User: The target is an EthD domain-containing protein from Chaetothyriales.

Target sequence: MEYCQFLQPTMAPIEIHLVDLGVAEKSIPENTPVVMINLIKFKPQTTYPKGSPHSTLSGQEAYLTRYGGAFFQLSASMSSDSEQPTVKPLFLGKPQANLIAEPYGGKDIWDMVGIIWYPNFAAFRKLLESKDYQEQALPHRLASIEEYRLYAATELSL

Starting minibinder: HPLTEAEVKQLIADLAAENERYVRENGFGGPGHTAEDDAAFARALFRFMDRFYELYRLLKEARRRQ

Predicted structure:
Amino acid sequence: MEYCQFLQPTMAPIEIHLVDLGVAEKSIPENTPVVMINLIKFKPQTTYPKGSPHSTLSGQEAYLTRYGGAFFQLSASMSSDSEQPTVKPLFLGKPQANLIAEPYGGKDIWDMVGIIWYPNFAAFRKLLESKDYQEQALPHRLASIEEYRLYAATELSL
Amino acid sequence: HPLTEAEVKQLIADLAAENERYVRENGFGGPGHTAEDDAAFARALFRFMDRFYELYRLLKEARRRQ
Repeated sequence: MEYCQFLQPTMAPIEIHLVDLGVAEKSIPENTPVVMINLIKFKPQTTYPKGSPHSTLSGQEAYLTRYGGAFFQLSASMSSDSEQPTVKPLFLGKPQANLIAEPYGGKDIWDMVGIIWYPNFAAFRKLLESKDYQEQALPHRLASIEEYRLYAATELSL
Repeated sequence: HPLTEAEVKQLIADLAAENERYVRENGFGGPGHTAEDDAAFARALFRFMDRFYELYRLLKEARRRQ
């Protein structure tokens, strides 16, 4: 949506993929807990690649059943057996209204907000760059999500 | 008596099936869902996550005994 908006029509479509996490990591404090702020709008129906073995579901059902199931298991499998979980959901919410008037608020409509804690950005990166995540979770995220905002934030000490 | 690796793997598979069934049967934010219904759903998802963490801890212990 961003820069591709201005490069019509010969530009590749905007896809919901992550930036290079190794590059992003350079700008994020090392060894500091991060929270990932997710705003998600689901597709009405999943869009898997042609030839995919996965049946069509609503985007919400696929995200919660297929992606969520894979994500929880992968997070658990990568955690230390004697330490706290690698991933902690802090908040799961249902957006009710966009309170910013047009033109700045626009028609932003989101289906889900999630705030997920990680012990540091490296832990997030290790999970998402793993082969198992890319094979078992990522296809479902790509098939189920119509629009997505994902921000890494560190807490300000007050 | 500690569980074997095969037994723990079966428990993980069972939990995954239970989680998938729960999400399918209850949904999130559907028509007629109250805020309390959605909160109960979120709490259930977090409990599934906690249980996966425990089972994977047991799996790692079982592997170390081999």

Expert: Every structure and binding outcome here is predicted by a model, and none is measured.

User: Tell me whether the binder gains or loses affinity with Met49Phe/Arg57Gln.

Expert: It loses predicted affinity. In helix 2, Met49 rests against target Phe72, Val87 and Pro89, while Arg57 only grazes target Asp81. The variant has no reliable pose, so the contacts cannot explain the loss. The starting design remains the reference.

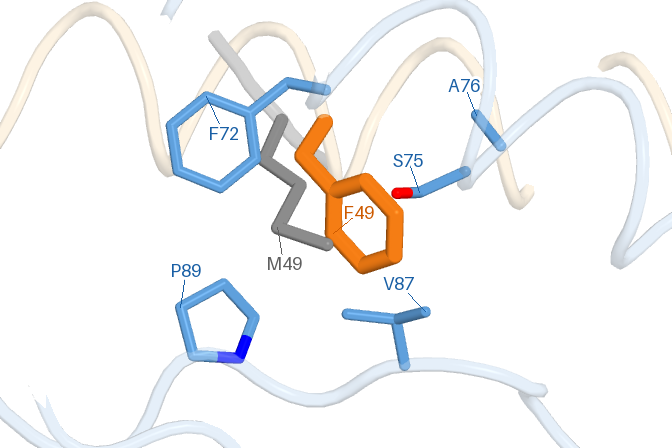
Met49Phe with target Phe72, Val87 and Pro89; close-ups show the old side chain gray, the new one orange and target residues blue. These views use one predicted model apiece and draw its polar contacts as dashes; the description keeps to bonds found in a majority of the models.

User: Would Phe41Glu/Phe46Trp disrupt binding?

Expert: Yes, predicted binding is severely disrupted, and no dependable pose emerges. In helix 2, Phe41 covers target Leu64, and Phe46 covers target Pro89 and Leu92. A charge beside leucine is plausibly costly, and tryptophan may be too bulky, but their effects cannot be separated.

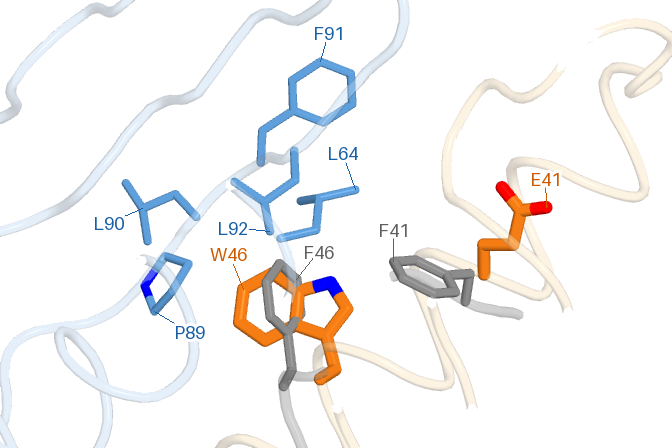
Phe41Glu/Phe46Trp with target Leu64, Pro89 and Leu92.

User: So if I introduce Phe28Lys/Tyr53Trp, does binding go down?

Expert: Yes, it drops sharply in the prediction. Phe28, in the binder's loop, lies against target Lys94 and Met112. Tyr53, in helix 2, hydrogen-bonds to target Ser75 and the backbone of Thr86 and Val87. The variant cannot be placed with confidence, but lysine may repel Lys94, and tryptophan lacks tyrosine's hydroxyl.

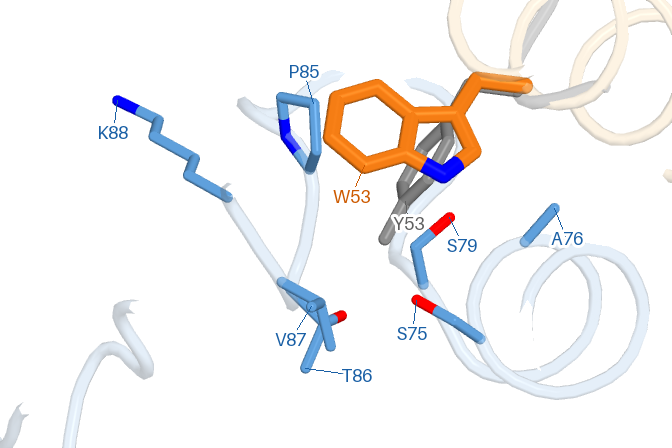
Tyr53Trp, overlaid on the reference pose, with target Ser75, Thr86 and Val87.

User: Glu20Asp/Phe46Ile: good idea or bad idea for binding?

Expert: Bad idea, by the model; binding drops. Glu20, in helix 1, only brushes target Thr65, and Asp20 makes no lasting contact. Ile46 loses the ring's hold on target Pro89 and Leu92, perhaps for lack of reach. Binder Arg24 also loses its salt bridge to target Glu61.

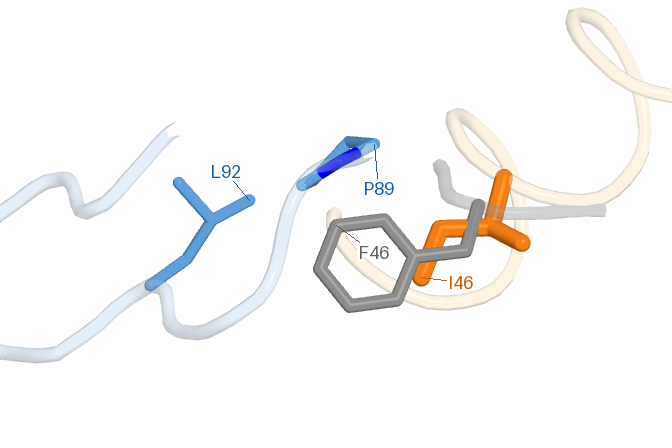
Phe46Ile with target Pro89 and Leu92.

User: Does Asn19Tyr/Met49Phe gain or lose affinity?

Expert: It gains a great deal of predicted affinity. Asn19, in helix 1, hardly reaches target Gly69. Tyr19 spreads over target Leu64, Thr65, Gly69 and Phe72 and hydrogen-bonds to the Leu64 backbone. Glycine has no side chain, which likely leaves room for a ring.

Phe49 keeps methionine's partners, and binder Phe46 adds target Leu90 and Phe91, though the Arg24 salt bridge and some Tyr53 contacts go. The new contacts point toward Tyr19, but neither mutation is tested alone. This variant becomes the reference.

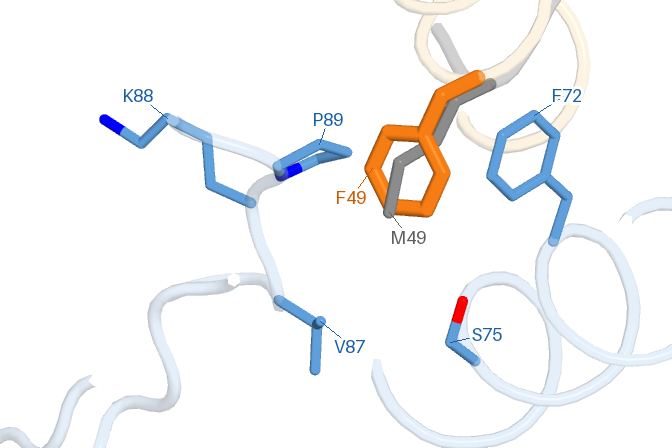
Met49Phe with target Phe72, Val87 and Pro89.

User: Would Tyr19His/Tyr56Gln disrupt binding?

Expert: Yes, the model predicts a large loss. His19 keeps the backbone hydrogen bond but packs only against target Thr65. In helix 2, Tyr56 hydrogen-bonds to target Gln73 and lies along Gln73, Ala76 and Ser77; Gln56 lets go of Gln73. Both smaller side chains cover less surface, a likely cause.

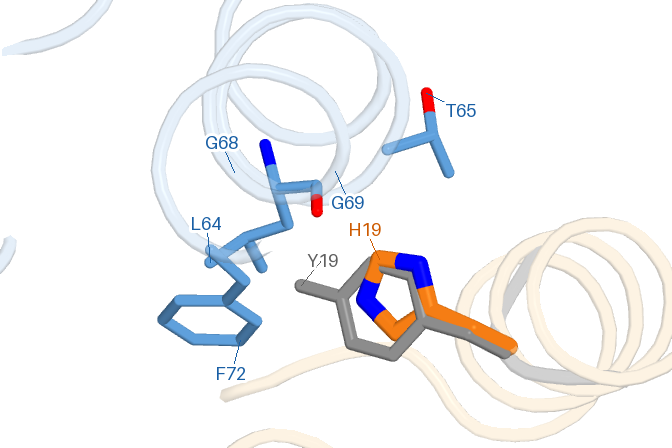
Tyr19His with target Leu64, Thr65, Gly69 and Phe72.

User: If I introduce Glu20Gln/Leu45Tyr, does binding go down?

Expert: Yes, predicted binding falls steeply. Gln20 stays at the margin, near target Thr65 and Gly69. In helix 2, Leu45 lightly touches target Leu64, Phe72 and Leu92, whereas Tyr45 presses against Phe72 and Leu92. That added packing does not explain the loss, though a hydroxyl may suit this greasy spot poorly.

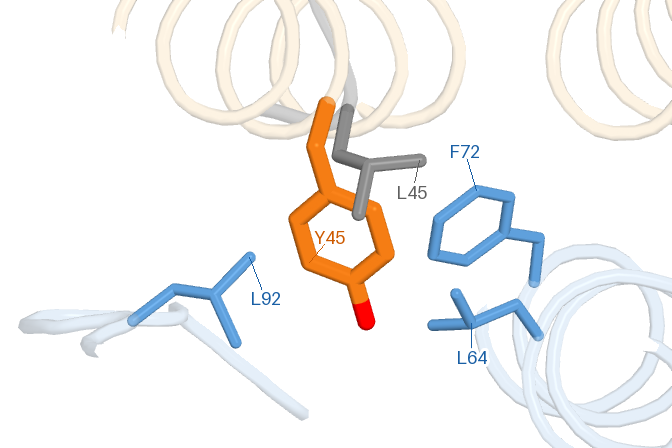
Leu45Tyr with target Leu64, Phe72 and Leu92.

User: Is Tyr19Arg/Tyr56His a good or bad idea?

Expert: Bad idea; computed affinity declines. Arg19 preserves the hydrogen bond to the target's Leu64 backbone but packs only against Gly68. His56 keeps target Ala76 and Ser77 and loses Gln73. The hydrogen bond at position 19 seems insufficient without the surrounding ring contacts.

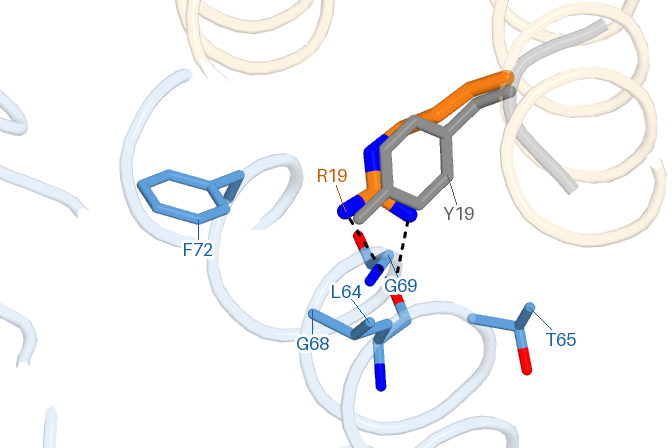
Tyr19Arg with target Leu64, Gly68 and Phe72.

User: Tell me whether Ile12Met/Phe46Leu gains or loses affinity.

Expert: It loses heavily in the prediction, with no trustworthy pose. Ile12, in helix 1, only skims target Gln73, while Phe46 lies along the target strand from Pro89 to Leu92. Leucine may be unable to replace that broad, flat face, although Met12 could also contribute.

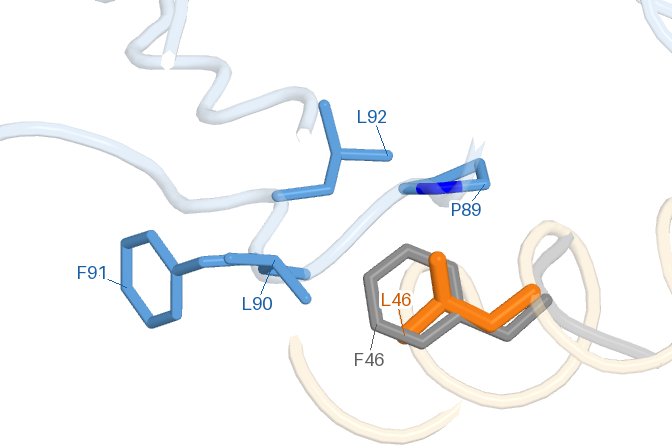
Phe46Leu with target Pro89, Leu90, Phe91 and Leu92.

User: Would Ala42Tyr/Phe49Val disrupt binding?

Expert: Yes, modelled binding weakens. In helix 2, Tyr42 keeps alanine's contact with target Leu92 and adds packing and a backbone hydrogen bond at Gly93. Val49, however, holds only target Phe72, giving up Val87 and Pro89, and binder Asp38 loses its salt bridge to target Lys94. These losses may outweigh the gain.

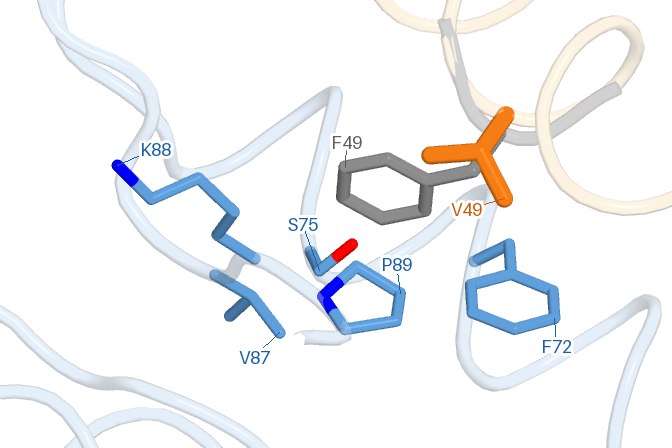
Phe49Val with target Phe72, Val87 and Pro89.

User: And with Tyr19Phe/Gly29Leu, does binding go down?

Expert: Yes, predicted binding plunges, and the pose is uncertain. Phe19 lacks the hydroxyl that presumably bonds to the target's Leu64 backbone. Gly29 sits in the loop, just touching target Lys94, and leucine may restrict the turn. Either could be responsible.

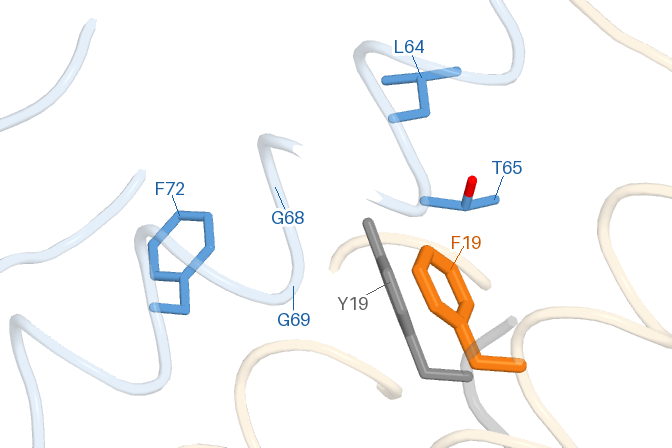
Tyr19Phe with target Leu64, Thr65, Gly69 and Phe72.

User: Phe49Trp/Arg57Gln: good idea or bad?

Expert: Bad idea; expected affinity falls a long way, and no convincing pose forms. Tryptophan may overfill Phe49's place among target Phe72, Val87 and Pro89. Arg57 only brushes target Ser80, yet Arg57Gln has now appeared twice in variants without a reliable pose, so it is also suspect.

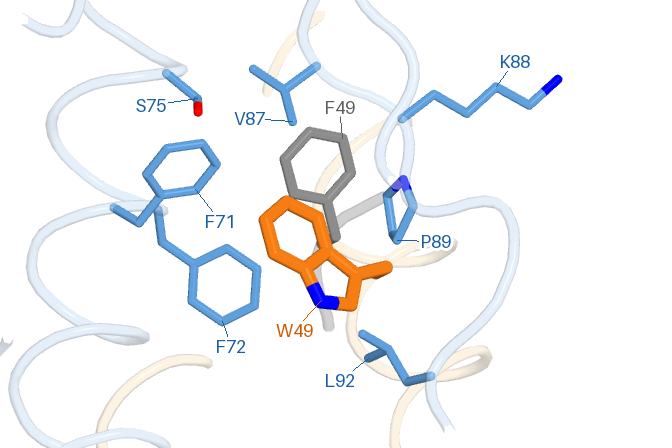
Phe49Trp with target Phe72, Val87 and Pro89.

User: Does Tyr19Asn/Tyr56His gain or lose affinity?

Expert: It loses much of its predicted affinity. Asn19 makes no stable target contact, and His56 again misses target Gln73. Tyr19Arg/Tyr56His suffers a milder loss and differs only at position 19, which suggests that reaching the target helix from there matters.

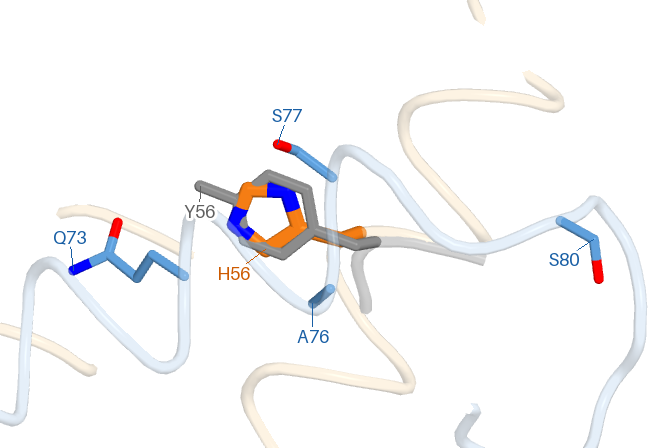
Tyr56His with target Gln73, Ala76 and Ser77.

User: Would Leu45Ile/Tyr56Trp disrupt binding?

Expert: Yes, computed binding is weaker. Ile45 sits closer to target Phe72 and Leu92 than leucine does. Trp56 keeps target Ala76 and Ser77 but loses both the packing and the hydrogen bond at Gln73, so a larger ring apparently cannot stand in for tyrosine. The binder's Asp38 salt bridge also goes.

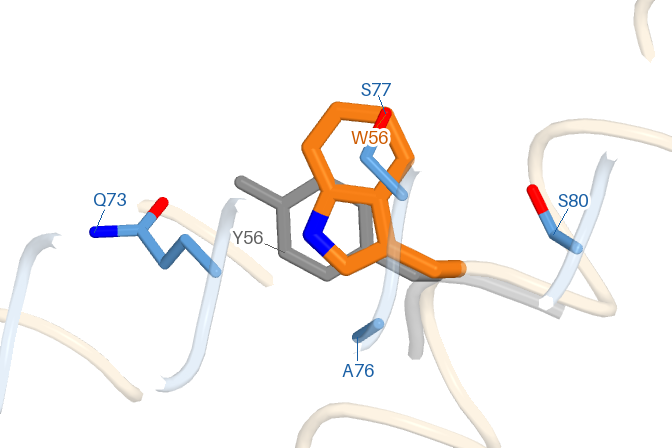
Tyr56Trp with target Gln73, Ala76 and Ser77.

User: So if I introduce Ala13Glu/Tyr53Ile, does binding go down?

Expert: No, it goes up in the prediction. Position 13, in helix 1, has no persistent target contact before or after. Tyr53 no longer makes its original hydrogen bonds in the reference, and Ile53 keeps its packing against target Ala76 and Thr86.

Binder Phe28, Phe41 and Leu45 gain contacts with target Gly93, Leu92 and Phe72 respectively, while the Asp38 salt bridge is lost. The smaller side chain may let the binder settle closer, though Glu13 could help indirectly. This is the new reference.

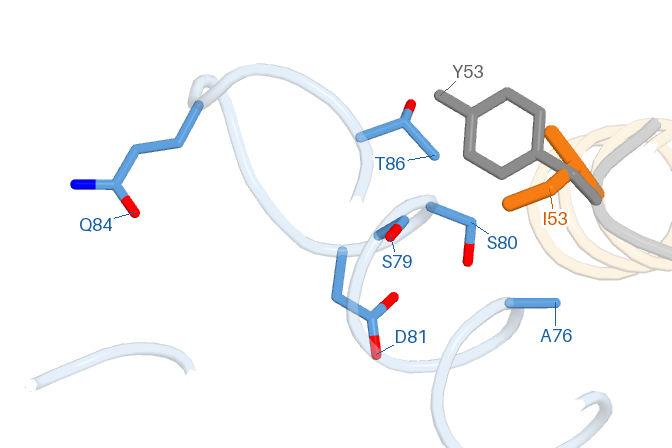
Tyr53Ile with target Ala76 and Thr86.

User: Is Ala16Ser/Phe41Ile a good or bad idea?

Expert: Bad idea, as modelled; binding drops. In helix 1, Ser16 turns alanine's faint touch on target Gln73 into a hydrogen bond. But Phe41 bridges target Leu64 and Leu92, and Ile41 holds neither. An exposed hydrogen bond probably cannot repay that lost hydrophobic packing.

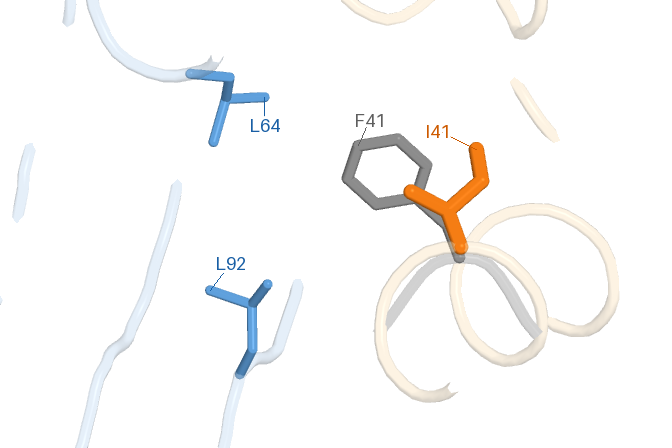
Phe41Ile with target Leu64 and Leu92.

User: Tell me whether Leu45Ile/Phe52Met gains or loses affinity.

Expert: It loses predicted affinity by a wide margin. Ile45 keeps target Phe72 and adds Leu92. In helix 2, Phe52 lies against target Phe72 and Gln73, whereas Met52 trades Phe72 for Ala76. Binder Tyr19 also slips off target Thr65 and Gly68. Losing ring-to-ring contact may matter, but both variants containing Ile45 fare worse, so the blame is unclear.

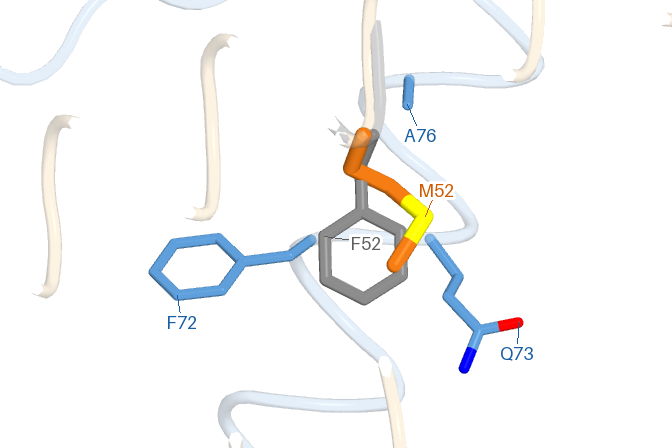
Phe52Met with target Phe72, Gln73 and Ala76.

User: Which design is best overall?

Expert: The one carrying Ala13Glu/Asn19Tyr/Met49Phe/Tyr53Ile. It is predicted to bind far better than the start, with a confidently modelled interface.

Its sequence: HPLTEAEVKQLIEDLAAEYERYVRENGFGGPGHTAEDDAAFARALFRFFDRFIELYRLLKEARRRQ

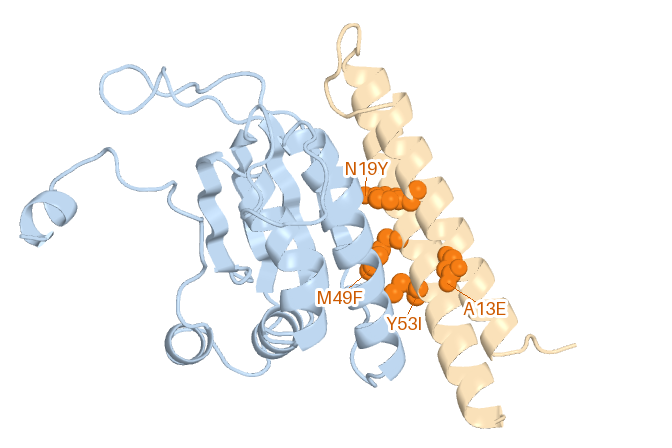
The final complex, with the target pale blue, the binder pale orange and side chains that differ from the start as orange spheres.

User: What does this target want from a binder?

Expert: The predictions favor broad aromatic and hydrophobic packing, though paired mutations make each preference an inference.

Along the target helix, they favor tyrosine at binder position 19, covering Leu64 to Phe72 and bonding to the backbone, and tyrosine at 56, engaging Gln73. Target Phe72 is the hub, also surrounded by binder Leu45, Phe49 and Phe52.

On the target strand, they favor binder Phe46 across Pro89 to Leu92, Phe41 between Leu92 and the helix's Leu64, and Phe28 against Gly93, Lys94 and nearby Met112. A compact hydrophobic residue suffices at binder position 53. Binder Arg57, which ends up hydrogen-bonded to target Thr86, seems worth keeping, while the Arg24 and Asp38 salt bridges appear dispensable.

The predictions disfavor replacing these phenylalanines with smaller or charged side chains, giving up either tyrosine, and placing tryptophan at 46, 49, 53 or 56. Extra contacts at one position are no guarantee of better predicted binding, especially when packing is lost elsewhere.